The target was a DUF1508 domain-containing protein from Morganellaceae.

Target sequence: MAAGHYDLKKTKNGQFYFNLVAANGDIILSSEMYTTKAAANKGIHSVQVNSPDKTRHEVRKNKSGKPYFVLKARNHQIIAISETHANEASMKKSIQSVIKIGPTESIRDLTKQN

Starting minibinder sequence: MASLLSVLTPEFMEDIMIMFRSFQREVQWQMRRDAREGGSGSSPEEDARWMAEMMRQMMRDIREEIERRMRAAAQ

Folding the sequences together gives this model.
Amino acid sequence: MAAGHYDLKKTKNGQFYFNLVAANGDIILSSEMYTTKAAANKGIHSVQVNSPDKTRHEVRKNKSGKPYFVLKARNHQIIAISETHANEASMKKSIQSVIKIGPTESIRDLTKQN
Amino acid sequence: MASLLSVLTPEFMEDIMIMFRSFQREVQWQMRRDAREGGSGSSPEEDARWMAEMMRQMMRDIREEIERRMRAAAQ
């Protein structure tokens, strides 16, 4: 995997969120919704700081038994959630990818699109 | 026990609130994802088991935080 980046986005309702995107275009992590752009940017910073720490990644299973993971800050706040994976091997590979690319300072601000 | 009372600080209560909010957001996230994917197909029994597991995870986080604070207070 080459370098990834963050996409900062705005919803129709004026809320903000971000995705961590791999070089191949896959969305690896998605944030919660924020009421301000500043809060979303602080969320990106939190992912950058916490993602290298393997212990901040916690595995889960959804209602269908499919695996996903969450990334937590030190205070137990969930700052991002992965997409659902087909199996645990895919999820674990994605965790390693997040550890590697999460610190990237590459951010695309998509909130200004007309 | 006095050591348990010593960990019931405003900072601890704030952390508990964060854990509860995180539980709510994760549940809400899964509900929205299920809707986007045309429903999960789960039965009410499977939904209840999943919710119980999510609640157990939150309670485990709370227990671990209490234990961590009690260890720190004992030093």
């Amino acid at each position: 995997m080459a370098a990834g980046h963050y996409d900062l986005k705005k919803t129709k309702n004026g809320q903000f969120y971000f995705n961590l995107v791999a070089a191949n275009g896959d969305i690896i992590l998605s944030s919660e919704m924020y009421t301000t752009k500043a809060a979303a940017n602080k969320g990106i910073h939190s992912v950058q700081v916490n993602s290298p720490d393997k212990t901040r990644h916690e595995v889960r299973k959804n209602k269908s038994g499919k695996p996903y993971f969450v990334l937590k800050a030190r205070n137990h706040q969930i700052i991002a959630i992965s997409e659902t994976h087909a199996n645990e091997a895919s999820m674990k590979k994605s965790i390693q990818s997040v550890i590697k690319i999460g610190p990237t300072e590459s951010i695309r601000d998509l909130t200004k699109q007309n | 026990m006095a050591s348990l009372l010593s960990v019931l600080t405003p900072e601890f209560m704030e952390d508990i609130m964060i854990m509860f909010r995180s539980f709510q957001r994760e549940v809400q996230w899964q509900m929205r994802r299920d809707a986007r994917e045309g429903g999960s197909g789960s039965s009410p029994e499977e939904d209840a088991r999943w919710m119980a597991e999510m609640m157990r995870q939150m309670m485990r986080d709370i227990r671990e935080e209490i234990e961590r604070r009690m260890r720190a207070a004992a030093q």

All structures and binding outcomes described here were computed, not measured.

## Trial 1: I18S

I18S gave a worse binder in the prediction. Ile18, on the binder's first helix, had rested against target Gln77, whereas serine only grazed Gln77 and Asn75. The small polar side chain probably buried too little surface to replace isoleucine. The starting design remained the current lead.

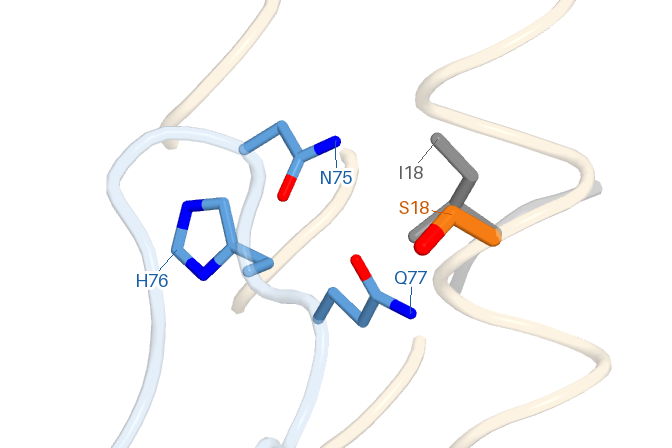
I18S beside target Asn75, His76 and Gln77, with the old side chain in gray, the new one in orange and target residues in blue. Each close-up shows one of several predicted models, with close polar atoms joined by dashes; only those that persist from model to model count as bonds in the text.

## Trial 2: Q30Y

Q30Y was computed to be unfavorable for binding and was dropped. Binder Gln30, further along helix 1, had lain against target Tyr68. The tyrosine variant could not be placed reliably, so crowding by the larger ring was only a possible explanation.

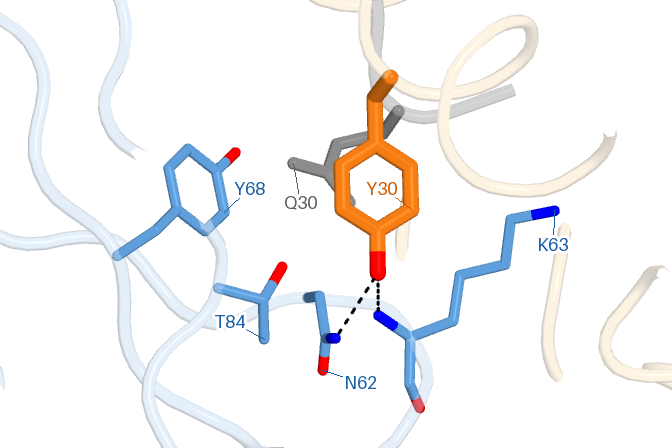
Q30Y with target Asn62, Lys63, Tyr68 and Thr84.

## Trial 3: W29H

Carrying W29H, the binder was expected to attach about as firmly as before. Trp29 on helix 1 had covered target Ser30 and Ile81, and histidine kept only the Ile81 contact. A smaller ring apparently sufficed here, but the mutation was not carried forward.

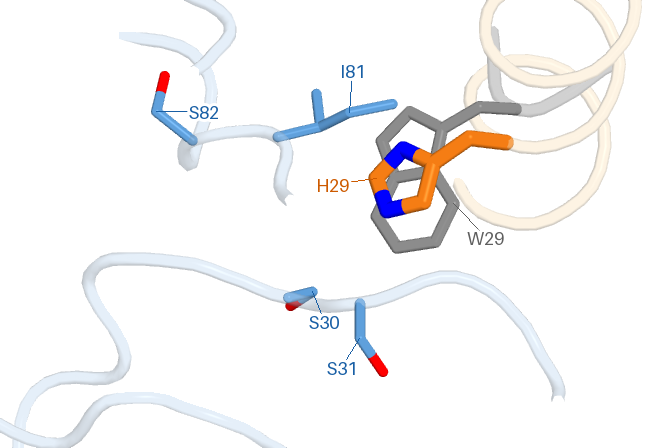
W29H near target Ser30 and Ile81.

## Trial 4: R25K+R36P

The helix 1 pair R25K+R36P weakened predicted binding and was discarded. Binder Arg25 had formed a salt bridge with target Glu32, while binder Arg36 had only brushed target Glu83. The variant gave no dependable pose. Proline lacks the backbone NH that a helix needs for hydrogen bonding, which made it a plausible culprit, but this trial could not separate the two mutations.

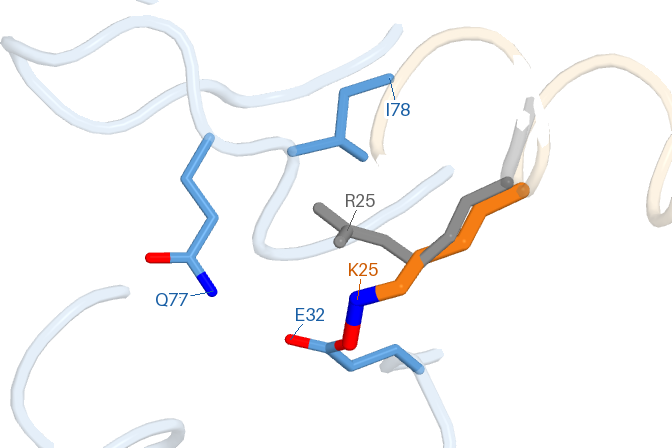
R25K with target Glu32, Gln77 and Ile78.

## Trial 5: S22L

Against the target, the S22L variant was predicted to perform far worse than the current lead, which stayed in place. Ser22 on binder helix 1 had sat against target Ile78 and hydrogen-bonded to its backbone. Leucine cannot make that side-chain bond and needs more room. Either could have mattered, though the variant's pose was too uncertain to tell.

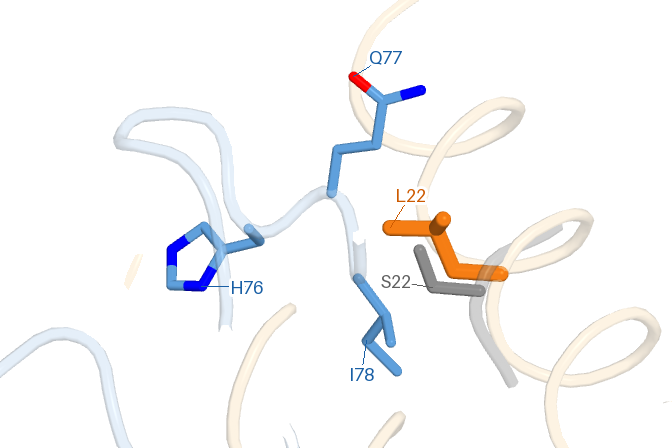
S22L next to target His76, Gln77 and Ile78.

## Trial 6: M19H+R25K

M19H+R25K brought essentially no change in modelled binding and was not kept. Histidine leaned on target His76 as binder Met19 had, and lysine preserved the salt bridge to target Glu32. Binder Arg68 also gained a hydrogen bond to that same His76. The tolerance of lysine here pointed further toward proline as the problem in trial 4.

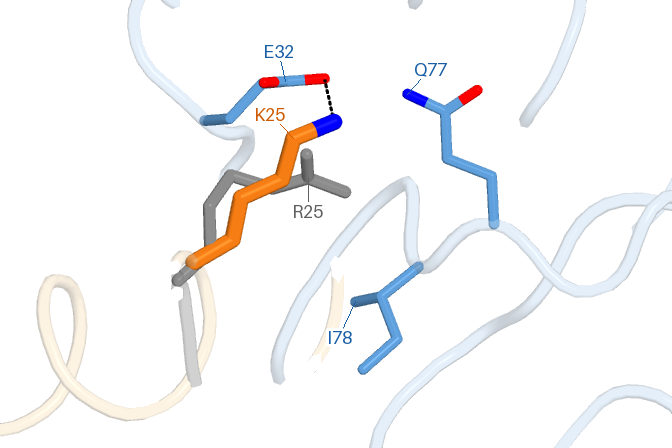
The R25K mutation of this pair, with target Glu32, Gln77 and Ile78.

## Trial 7: R25F

R25F was favorable for predicted binding and became the current lead. Binder Arg25 had engaged only target Glu32. Phenylalanine gave up that salt bridge but spread across target Ser31, Glu32, Ile78, Ala80 and Ile81, and binder Glu26 now reached Ile81 too. Covering this largely nonpolar patch was probably worth more than the ion pair, which had to compete with water.

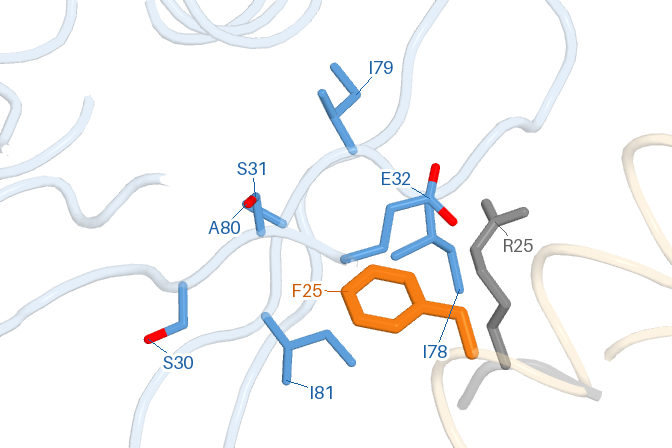
R25F among target Ser31, Glu32, Ile78, Ala80 and Ile81.

## Trial 8: W29F+D61E

With W29F+D61E, the binder was expected to hold on about equally well, so the current lead stood. Phe29 retained tryptophan's contacts with target Ser30 and Ile81. On helix 2, Glu61 kept aspartate's salt bridge to target Lys72 and added one to target Arg60, while still lying near the negative target Glu58.

Elsewhere, binder Phe25 lost target Ala80, and binder Arg33 lost its salt bridge to target Glu83 and its packing against Thr84. Gains and losses may have cancelled.

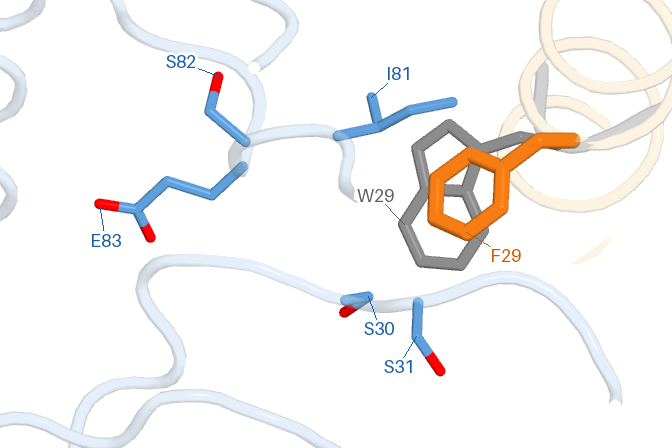
W29F with target Ser30, Ile81 and Glu83.

## Trial 9: R21W+D61R

Spanning both helices, R21W+D61R greatly weakened computed binding and was rejected. In the current lead, binder Arg21 had paired with target Glu32, but tryptophan found no lasting contact. Binder Arg61 traded aspartate's salt bridge to target Lys72 for one to Glu58, and put a positive charge near target Arg60.

Binder Phe25, Arg33 and Trp50 also lost interactions with target Ala80, Glu83 and Asn62, respectively. Disrupted charge pairing was a reasonable explanation, though neither mutation could be blamed alone.

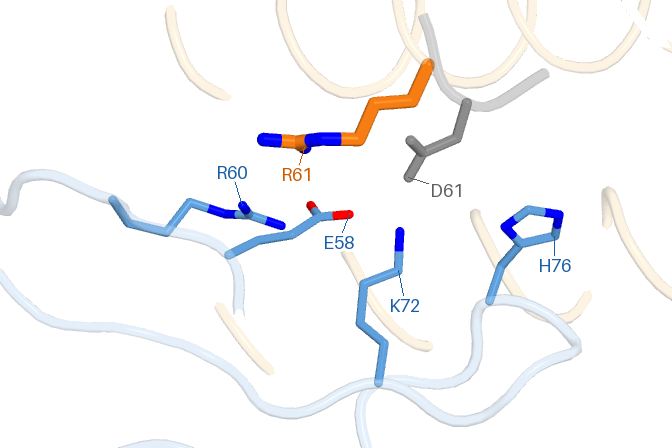
D61R with target Glu58, Arg60, Lys72 and His76.

## Trial 10: M19R+W29F

The M19R+W29F variant was predicted to perform on par with the current lead and was set aside. Binder Arg19 kept methionine's contact with target His76 and added a hydrogen bond, while Phe29 again covered target Ser30 and Ile81. Binder Phe25, Arg33 and Gln57 lost packing against target Ala80, Thr84 and Arg60, respectively, perhaps offsetting the new bond. Both mutated positions looked permissive.

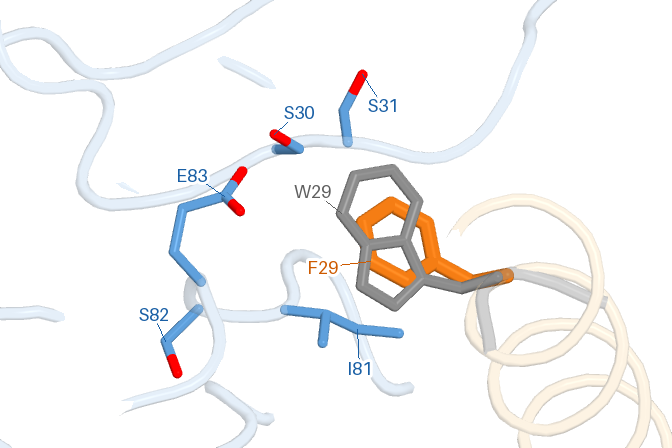
W29F beside target Ser30, Ser31 and Ile81.

## Trial 11: S22D

S22D made a far worse binder in the prediction and was dropped. No trustworthy pose emerged to show what replaced binder Ser22's hydrogen bond to the target Ile78 backbone. Aspartate is larger than serine, has no hydroxyl to donate a hydrogen bond, and is costly to bury. Together with S22L, this suggested a tight site suited to a small, neutral hydrogen-bonding group.

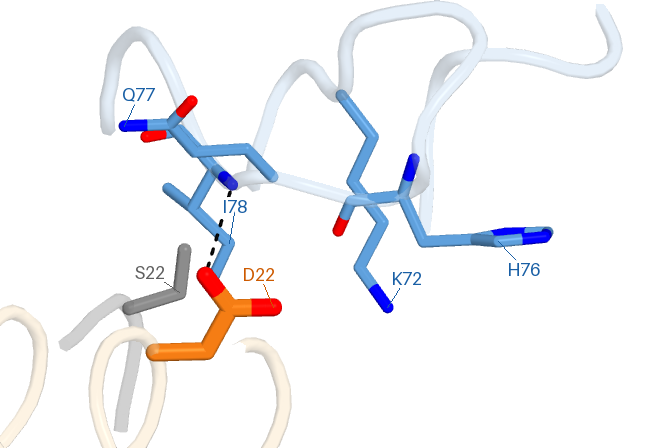
S22D with target Lys72, His76, Gln77 and Ile78.

## Trial 12: F25R+R33L

F25R+R33L was computed to be strongly unfavorable, leaving the current lead unchanged. Restoring binder Arg25 recovered the salt bridge to target Glu32 but surrendered the broad aromatic contact. Binder Arg33 had paired with target Glu83 and hydrogen-bonded to Thr84, whereas leucine scarcely reached Thr84. Undoing trial 7 presumably explained some of the drop, and losing the polar contacts at position 33 may have added to it.

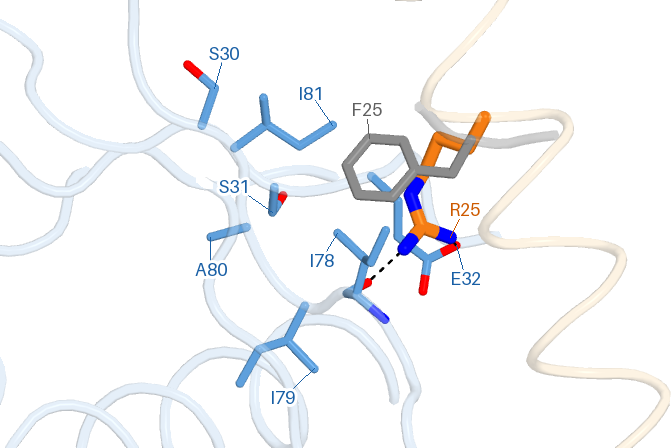
F25R with target Glu32, Ile78, Ala80 and Ile81.

## Trial 13: F25W+W29H

Carrying F25W+W29H, the binder was predicted to attach more firmly, and both mutations entered the current lead. Trp25 kept all of phenylalanine's partners and extended to target Ile79. His29 held target Ile81 but let go of Ser30. The larger ring at position 25 was the likelier source of the gain, since W29H alone had been neutral, although in a different background.

Elsewhere, binder Ser40 met target Lys63, and binder Arg68 approached the like-charged target Arg74. Binder Ile18 lost target Asn75, and binder Arg33 lost its salt bridge to target Glu83.

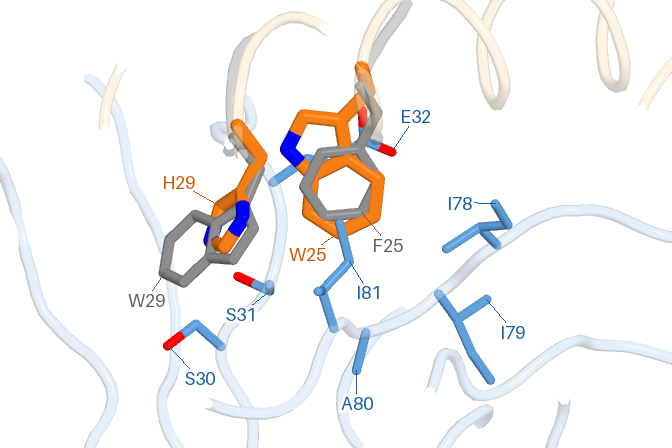
F25W+W29H with target Ser30 to Glu32 and Ile78 to Ile81.

## Trial 14: H29S+M54A

The double mutation H29S+M54A left modelled binding about as it was and was not adopted. Binder Ser29 only skimmed target Ile81, where histidine had packed. On helix 2, alanine lost Met54's faint contacts with target Arg60 and Tyr68. Shortening both side chains at no clear cost suggested that neither bore much of the load.

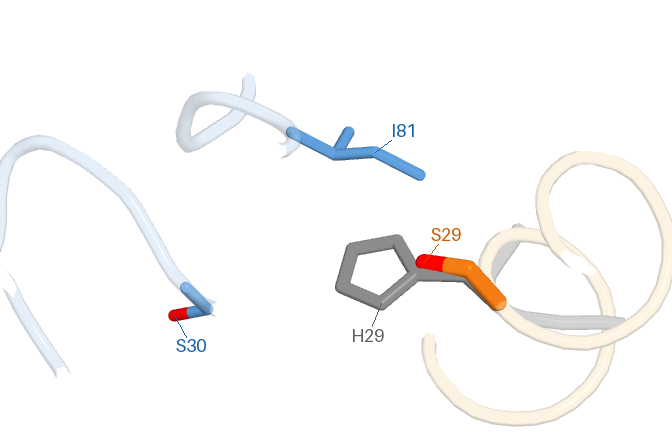
H29S near target Ser30 and Ile81.

## Trial 15: Q30V+M54I

Against the target, the Q30V+M54I variant was predicted to perform better than the current lead and replaced it. Binder Val30 lay against target Tyr68 as glutamine had, and Ile54, like methionine, was only marginally in touch with target Arg60 and Tyr68.

Binder Asp34 gained packing and a hydrogen bond with target Asn62, binder Glu37 came near the like-charged target Glu83, and binder Ser40 lost target Lys63 and Ser64. Compact, nonpolar valine may have suited the tyrosine ring, but the contacts did not clearly explain the gain or assign it to either mutation.

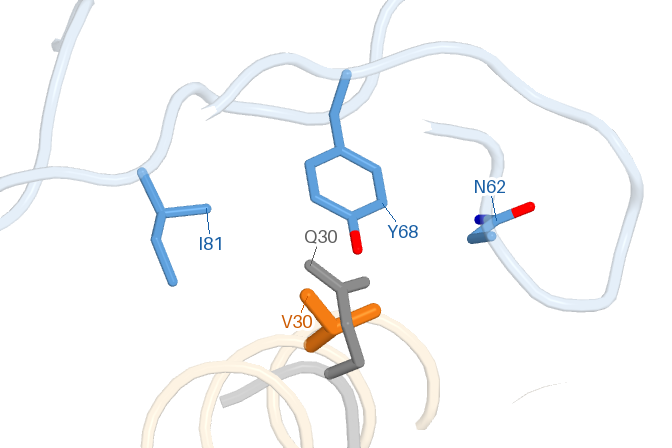
Q30V with target Asn62, Tyr68 and Ile81.

## Trial 16: W25Y+E64Q

W25Y+E64Q had no appreciable effect on predicted binding and was not kept. Binder Tyr25 lost target Ile79 but retained tryptophan's other partners and hydrogen-bonded to the backbone of target Ser30, Glu32 and Ile81. Those bonds may have compensated for the smaller ring. On helix 2, Gln64 only grazed target His76, just as glutamate had.

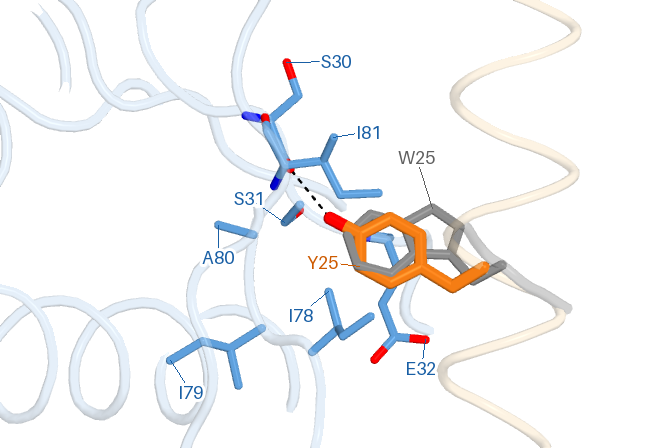
W25Y with target Ser30 to Glu32 and Ile78 to Ile81.

## The final design

The best design came from trial 15 and carried R25W+W29H+Q30V+M54I relative to the start. It was predicted to bind far better than the starting design, with a confidently modelled interface.

Final sequence: MASLLSVLTPEFMEDIMIMFRSFQWEVQHVMRRDAREGGSGSSPEEDARWMAEIMRQMMRDIREEIERRMRAAAQ

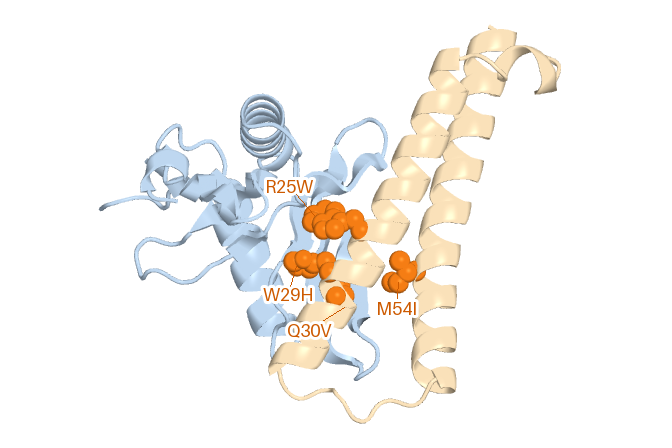
The final complex, with the target in pale blue, the binder in pale orange and side chains that differ from the start as orange spheres.

## What the predictions favored

The clearest preference was for an aromatic side chain at binder position 25, over target Ser31, Glu32 and the strand from Ile78 to Ile81. Phenylalanine outperformed arginine, and designs with tryptophan or tyrosine did best, though both arrived with other mutations. Position 22 favored serine, bonded to the backbone of the same strand. At position 30, valine against target Tyr68 was part of an improved pair, whereas tyrosine was unfavorable. Positions 19 and 29 tolerated varied side chains.

Around this core, the best design kept Ile18 against target Gln77 and Arg33 hydrogen-bonded to target Ser82 and Thr84. Acidic binder residues Glu26, Asp47 and Asp61 paired with target Arg60, Lys63 and Lys72, respectively, and binder Trp50 lay along target Lys61 to Lys63. Positions 26, 47 and 50 were never mutated, so their importance was inferred from contacts alone.

The predictions argued against bulk or negative charge at binder position 22 and against shrinking Ile18 to serine. Less directly, from paired mutations, they also discouraged proline within helix 1, replacing Arg21 or Arg33 with hydrophobic residues, and reversing the negative charge at position 61.